Researcher: A tryptophan sits in a helical stretch of the site on this target, a phage tail protein from Micromonospora. The binder is a nanobody, and both chains are numbered sequentially.

Target: MATLTLTKLWINHAGTGAAIAAQSAPGRTRTITTPGQVQTYAAGTRRPIAAGTRDDTYTFTLRLITTAQLDTLTSWIGQPVQIRNDRGLLLHATYFAIDTADIRGEHRYDATITAHTIGPPDEPALVL

Starting nanobody: QVQLVESGGGLVQAGGSLTLSCVASGRTSSLKYMGWFRQAPGKEREFVAAILGRHSGTNYADSVKGRFTISRDDAKNTVYLQMNSLKPEETAVYYCAAVSSMRITRDPDGFDYWGQGTQVTVSS

Co-folded model of the target and the binder:
């Protein structure tokens, strides 16, 4: 038997400390990439070439947030935030878009955000 | 299938106010996110404000927050930008933009439909 367990996220504006707390969908995903390619040399040796900076993202969906919460998250687009989850993750990050879905016409939204890390401290190595 | 037409631009003194309007026509029921960009000569197009729906999702560039107000009247298929306390650096062509997705963004590539623009000139 599966027990429904709601997961939780906290997002704070880094400058003001103002906070949003919301339930999140399962399936929160941490992705770390470095752009690059493999180059083949004349002797057949293959070597990696990194072509850019590391991109470290955290993708999550907030469930059934209010209009006020959505407006707050919208006002923070492009600004530093802190993101915490119920598993001890703490990220310093920013995000540039919010993918929304209107729920039941009751001024409630699911909001999906991909946040990009922007600072080093308190960044646990978790895969969620 | 969607056309956006801006109006309300013109010449105004610094500190003055203008209201821009954008009327959408065609298959407008699909438009979810609508807003305004501006482009000064020699500069890249810059986000100003956008709105997801009449009750939610207002998004303002930091430079206009508190002075500009975006609103939307779905019965008239019109989005408005009330611009108060205008500064000379806000002289630009203002473009209405819209998209059918519910993605809140400031990126111009996130918008599918664009108007022809209306000139706003703020004299010092």
């Amino acid at each position: 038997m599966a027990t429904l367990t709601l997961t939780k996220l906290w997002i704070n504006h880094a400058g003001t400390g103002a906070a949003i707390a919301a339930q999140s969908a399962p399936g929160r995903t941490r992705t770390i990439t470095t752009p690059g390619q493999v180059q083949t040399y004349a002797a057949g040796t293959r070597r990696p070439i990194a072509a850019g900076t590391r991109d470290d993202t955290y993708t999550f969906t907030l469930r059934l947030i209010t209009t006020a919460q959505l407006d707050t998250l919208t006002s923070w687009i492009g600004q530093p935030v802190q993101i915490r989850n119920d598993r001890g993750l703490l990220l310093h990050a920013t995000y540039f878009a919010i993918d929304t879905a209107d729920i039941r016409g009751e001024h409630r939204y699911d909001a999906t955000i991909t946040a990009h890390t922007i600072g080093p401290p308190d960044e646990p190595a978790l895969v969620l | 299938q969607v056309q956006l037409v801006e109006s309300g631009g013109g010449l105004v003194q610094a500190g003055g106010s203008l209201t821009l309007s954008c009327v959408a026509s065609g298959r407008t029921s699909s438009l979810k996110y609508m807003g305004w960009f501006r482009q000064a000569p020699g500069k890249e197009r810059e986000f100003v404000a956008a709105i997801l729906g009449r009750h939610s999702g207002t998004n303002y560039a930091d430079s206009v927050k508190g002075r500009f107000t975006i609103s939307r009247d779905d019965a008239k298929n019109t989005v408005y930008l009330q611009m108060n306390s205008l500064k000379p650096e806000e002289t630009a062509v203002y473009y209405c933009a819209a998209v059918s997705s519910m993605r809140i963004t400031r990126d111009p590539d996130g918008f599918d439909y664009w108007g022809q623009g209306t000139q706003v000139t703020v004299s010092s």

How do they meet?

Modeller: Every structure and outcome here is computed, not measured. The nanobody's CDR2 lies against the helical region preceding that tryptophan, target W76. Its CDR3 runs along a strand, pairing backbones with target I98 and T100.

Researcher: Is the H55L, S56K, M102R candidate predicted to enhance binding?

Modeller: No, it reduces predicted binding. In CDR2, L55 packs against target T67, but K56 trades serine's contacts with target T67 and Y109 for a backbone hydrogen bond to target D71. In CDR3, R102 keeps the bonds to target T100 but loses methionine's packing on target D102. Those losses may outweigh the gains, and the starting design remains the parent sequence.

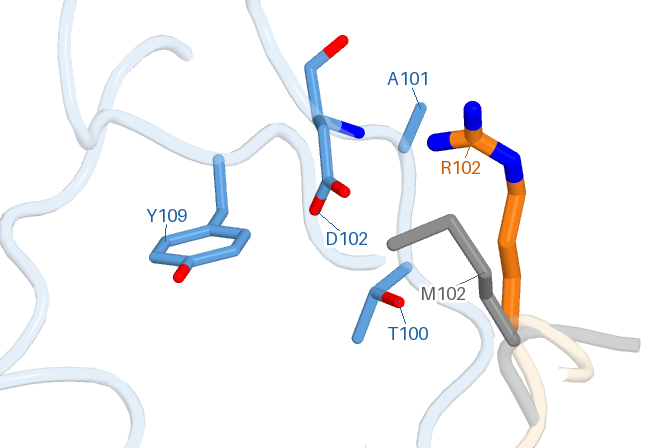
M102R near target T100, D102 and Y109, with the old side chain gray, the new one orange and target residues blue. Here and below, any dashes link polar atoms that lie close in one sampled model; some don't hold up in repeat predictions, and the text doesn't count them.

Researcher: Is predicted binding lower or higher after I104V, T105Y and R106M in CDR3?

Modeller: Much lower, with no reliable placement on the target. In the parent sequence, I104 lies against target L70, T74, I98 and T100, and R106 against target I77. Valine may underfill that largely nonpolar patch, though the other changes could also be responsible.

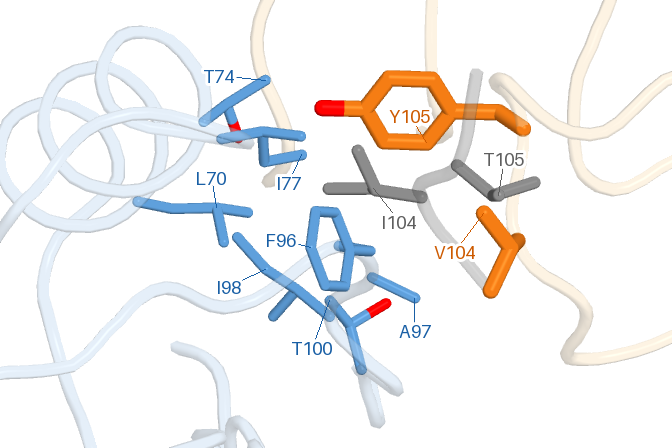
I104V and T105Y, overlaid on the earlier pose, near target L70, F96 and I98.

Researcher: Which better describes L52F, N59Y, R106K: a stronger predicted binder than the parent sequence, or a weaker one?

Modeller: A far weaker one, whose position is uncertain. The original L52 and N59 touch target T100 and T74 respectively. Two aromatic rings may crowd that surface, while lysine may not reproduce arginine's fit against target I77.

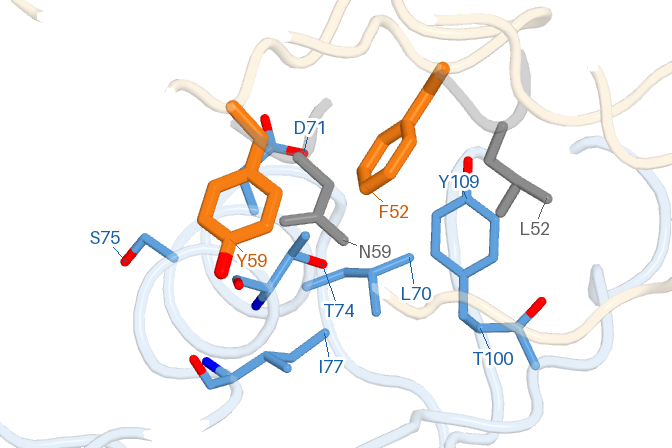
L52F and N59Y near target T74, S75 and T100.

Researcher: Tell me if Y33L, S56K and M102R compromise predicted binding.

Modeller: They don't; they strengthen it, so this becomes the parent sequence. R102 adds a salt bridge to target D102, and K56 makes a backbone hydrogen bond to target D71. The nanobody's H55 takes over serine's hydrogen bond to target Y109, and its L52 shifts from target T100 to T74. L33, in CDR1, makes no lasting contact. S56K and M102R also appear in the weaker first candidate, so their effect seems to depend on binder positions 33 and 55.

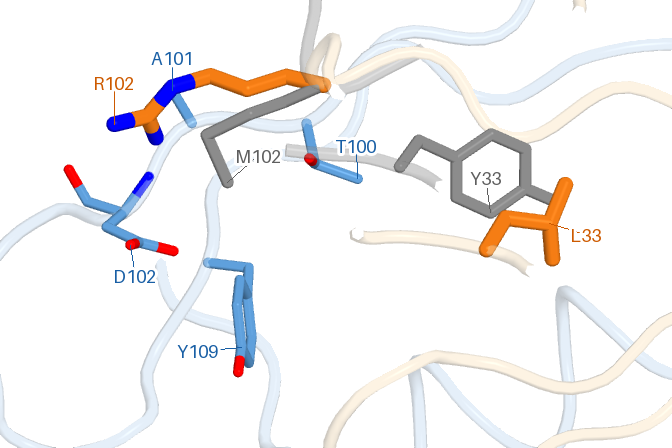
M102R and Y33L, shown with target T100, D102 and Y109.

Researcher: Is predicted binding better after L52Q, R54N and R103Y, or not?

Modeller: Not. It's far worse, and no dependable complex emerges. Tyrosine cannot supply the charge that R103 pairs with target D99, and glutamine puts a polar group where L52 packs on target T74. R54 has no stable contact to lose.

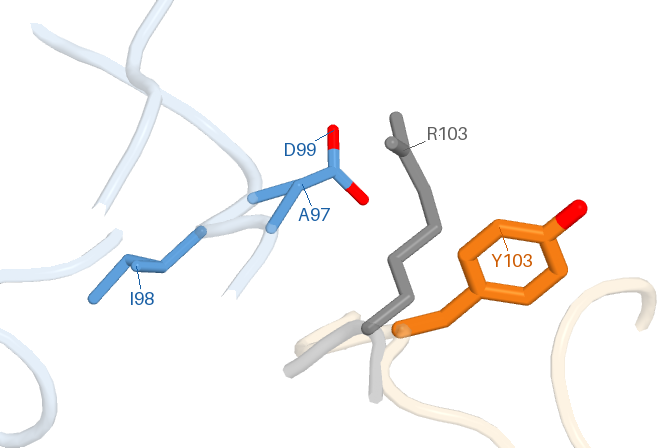
R103Y, overlaid on the earlier pose, beside target A97, I98 and D99.

Researcher: Does the R103F, T105Q candidate enhance modelled binding?

Modeller: No, it sharply reduces it, leaving the docking unresolved. The parent sequence's T105 only grazes target F96 and A97, whereas its R103 rests on target A97 and forms the salt bridge to D99. Losing that charge is a plausible cause, although glutamine's extra length may contribute.

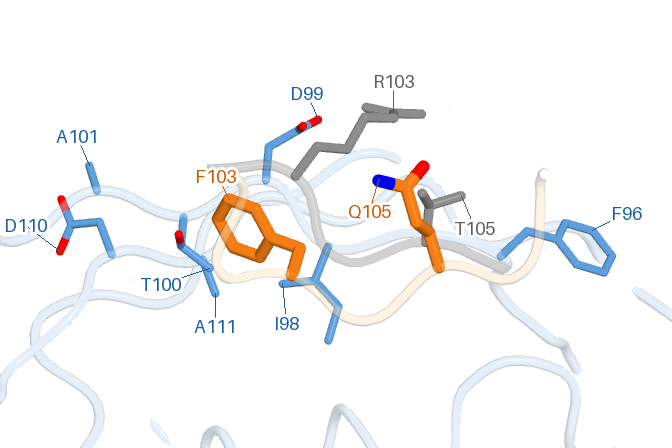
R103F and T105Q, overlaid on the earlier pose, near target F96, I98 and D99.

Researcher: Is expected binding lower or higher after R54G, R103P and T105I?

Modeller: Far lower, without a trustworthy arrangement. Proline removes the charge facing target D99 and constrains the backbone where CDR3 follows the target strand. Every replacement of R103 fares badly, which suggests it matters, though none comes alone.

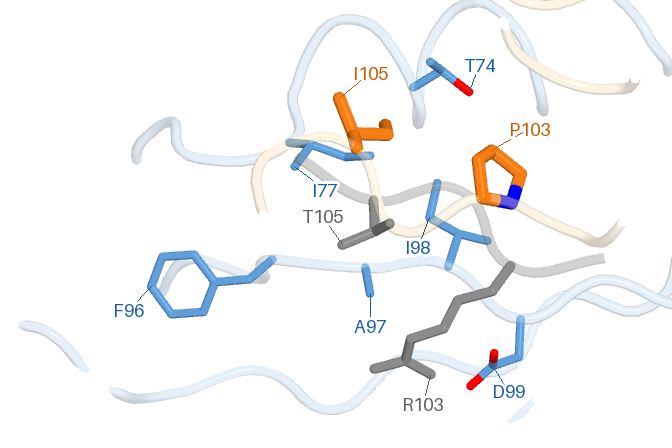
R103P and T105I, overlaid on the earlier pose, near target F96, A97 and D99.

Researcher: Is H55L, R106I, D109N a stronger predicted binder than the parent sequence, or a weaker one?

Modeller: A stronger binder, and all three changes carry forward. L55 gives up histidine's hydrogen bond to target Y109 but packs against target T67, L70 and Y109, a surface that plausibly suits leucine. I106 still touches target I77, without arginine's hydrogen bond to its backbone. The nanobody's T105 gains a hydrogen bond to the target F96 backbone, while its N109 has no persistent contact. H55L also appears in the weaker first candidate, so context seems to matter.

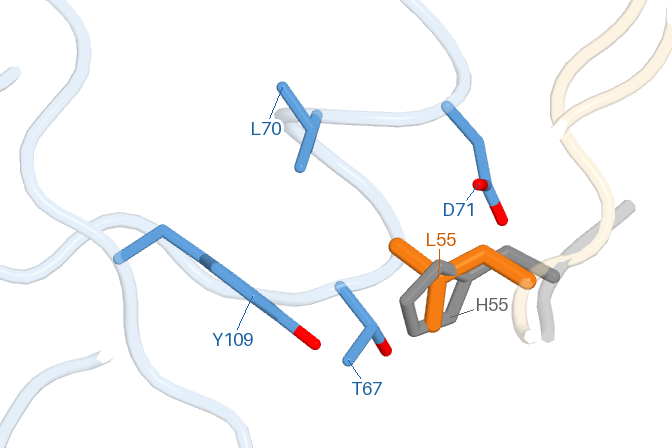
H55L among target T67, L70, D71 and Y109.

Researcher: Tell me whether L52V, L55I and K56Y compromise expected binding.

Modeller: Yes, expected binding is compromised. V52 spreads from target T74 to D71 and S75 as well, but I55 leaves target T67, L70 and Y109 for D71 and T72. The backbone bonds from binder positions 56 and 57 to target D71 both disappear. CDR2 appears to slide along the helix into a poorer fit.

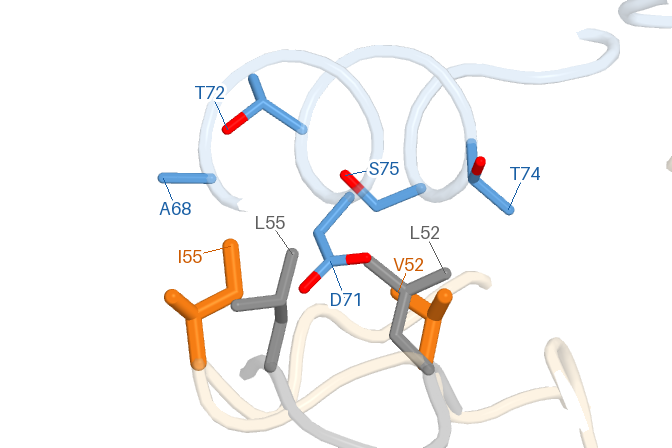
L55I and L52V, with the old binder overlaid on the new pose, near target D71, T72 and T74.

Researcher: Is modelled binding better after G57R, R102H and T105H?

Modeller: No. It's much worse, and the binding mode is unclear. The parent sequence's G57 bonds through its backbone to target D71 and may leave no room for arginine. The histidines could also disturb the CDR3 hydrogen bonds to target T100 and F96.

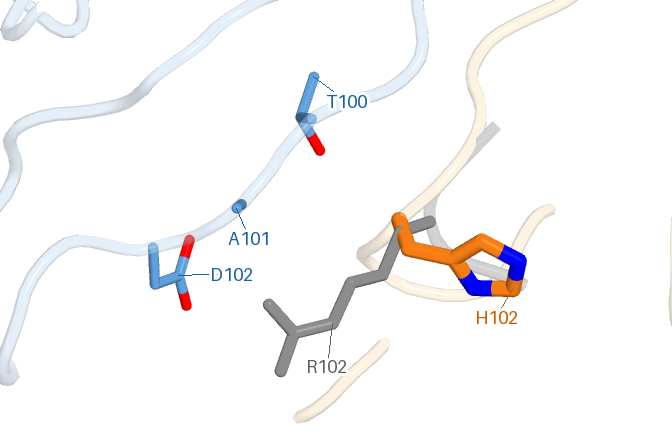
R102H beside target T100, A101 and D102.

Researcher: Does the T105L, I106Y candidate enhance predicted binding?

Modeller: No, it greatly reduces it, and no convincing fit appears. Leucine lacks the hydroxyl that T105 can offer the target F96 backbone, and tyrosine may sit awkwardly where I106 meets target I77.

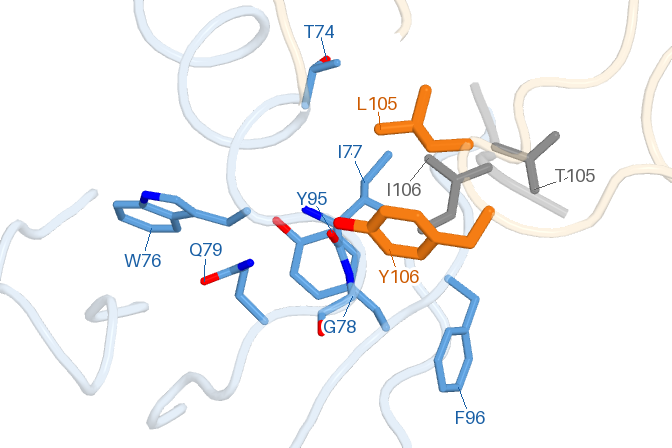
I106Y and T105L, overlaid on the earlier pose, near target I77, G78 and F96.

Researcher: Is computed binding lower or higher after K32L and I106R?

Modeller: Higher, making this the parent sequence. The restored R106 packs on target I77, as isoleucine does, and also hydrogen-bonds to its backbone. L32 in CDR1 brushes target T100, where lysine has no steady partner. The gain comes despite binder T105 losing its hold on target F96 and A97, and neither change can take sole credit.

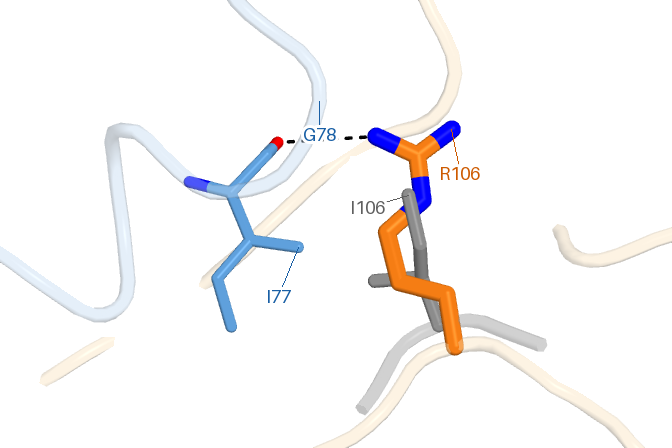
I106R beside target I77 and G78.

Researcher: Which describes L55I with I104L: a stronger predicted binder, or a weaker one?

Modeller: A far weaker one, with no well-defined complex. Both changes only rearrange side-chain branching. But L55 fits against target T67, L70 and Y109, and I104 against target L70, I77, I98 and T100, so shape probably matters as well as hydrophobicity.

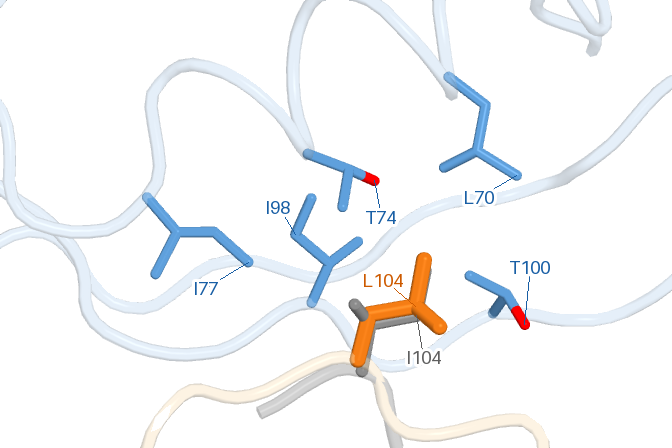
I104L among target L70, I77, I98 and T100.

Researcher: Tell me if L33F, K56S and T105S compromise modelled binding.

Modeller: Yes, modelled binding suffers. Yet F33 gains contact with target T74, S56 keeps the backbone bond to target D71, and S105 packs on target A97, which threonine only skims. These contacts don't explain the drop.

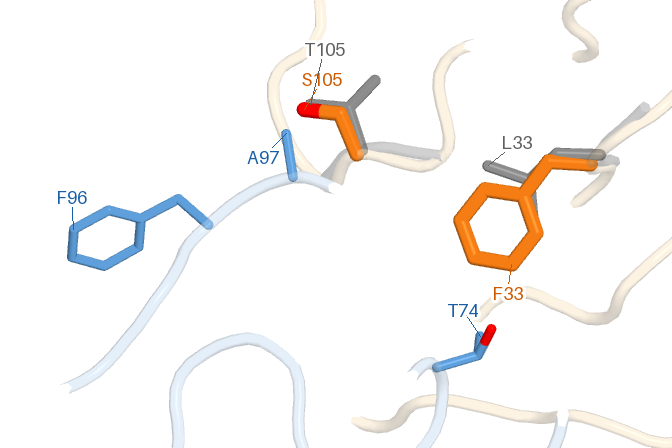
T105S and L33F near target T74, F96 and A97.

Researcher: Is predicted binding better after L52R, R102S and I104P, or not?

Modeller: Not. It's far worse, with no credible orientation. Proline lacks the backbone NH available to I104 in its pairing with target I98. Serine offers less to pack against target T100, and arginine brings charge to leucine's contact with target T74. Any of these could contribute.

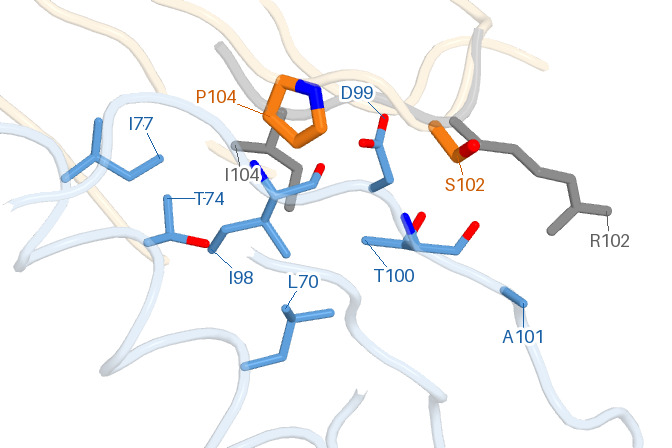
I104P and R102S, overlaid on the earlier pose, near target L70, I98 and T100.

Researcher: Which design ranks best overall?

Modeller: The one carrying K32L, Y33L, H55L, S56K, M102R and D109N. It is predicted to bind far better than the start, and its modelled interface is confident.

Final nanobody: QVQLVESGGGLVQAGGSLTLSCVASGRTSSLLLMGWFRQAPGKEREFVAAILGRLKGTNYADSVKGRFTISRDDAKNTVYLQMNSLKPEETAVYYCAAVSSRRITRDPNGFDYWGQGTQVTVSS

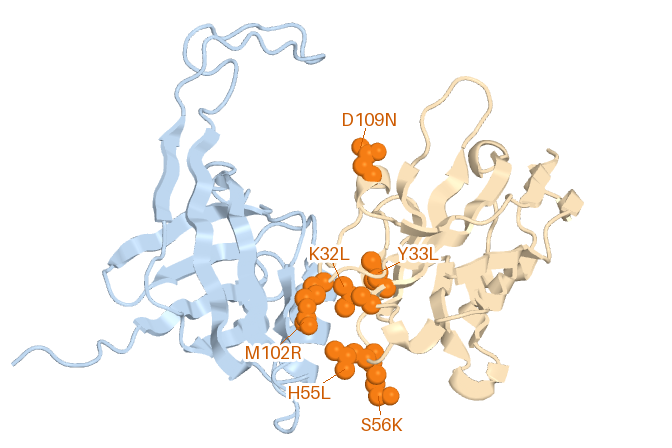
The whole final complex, with the target pale blue, the binder pale orange and side chains differing from the start as orange spheres.

Researcher: What does this target want from a binder?

Modeller: The predictions favor a CDR3 that pairs with the target strand, using the backbones of R102 and I104 to hold target T100 and I98. The salt bridge from binder R102 to target D102 does not persist. Position 103 appears to need a positive side chain for target D99, and position 104 an isoleucine for the patch around target L70, I77 and I98. Arginine at 106 offers both packing and a hydrogen bond to target I77.

In CDR2, they favor leucine at 52 against target T74 and at 55 against target T67, L70 and Y109. The backbones of K56 and G57 hold target D71, while N59 bonds to the target backbone at T74, S75 and I77.

They disfavor proline in the paired stretch of CDR3, loss of charge at binder position 103, larger side chains at 57 or 105, and even conservative swaps at 104. Because the changes all come in groups, these preferences remain inferences.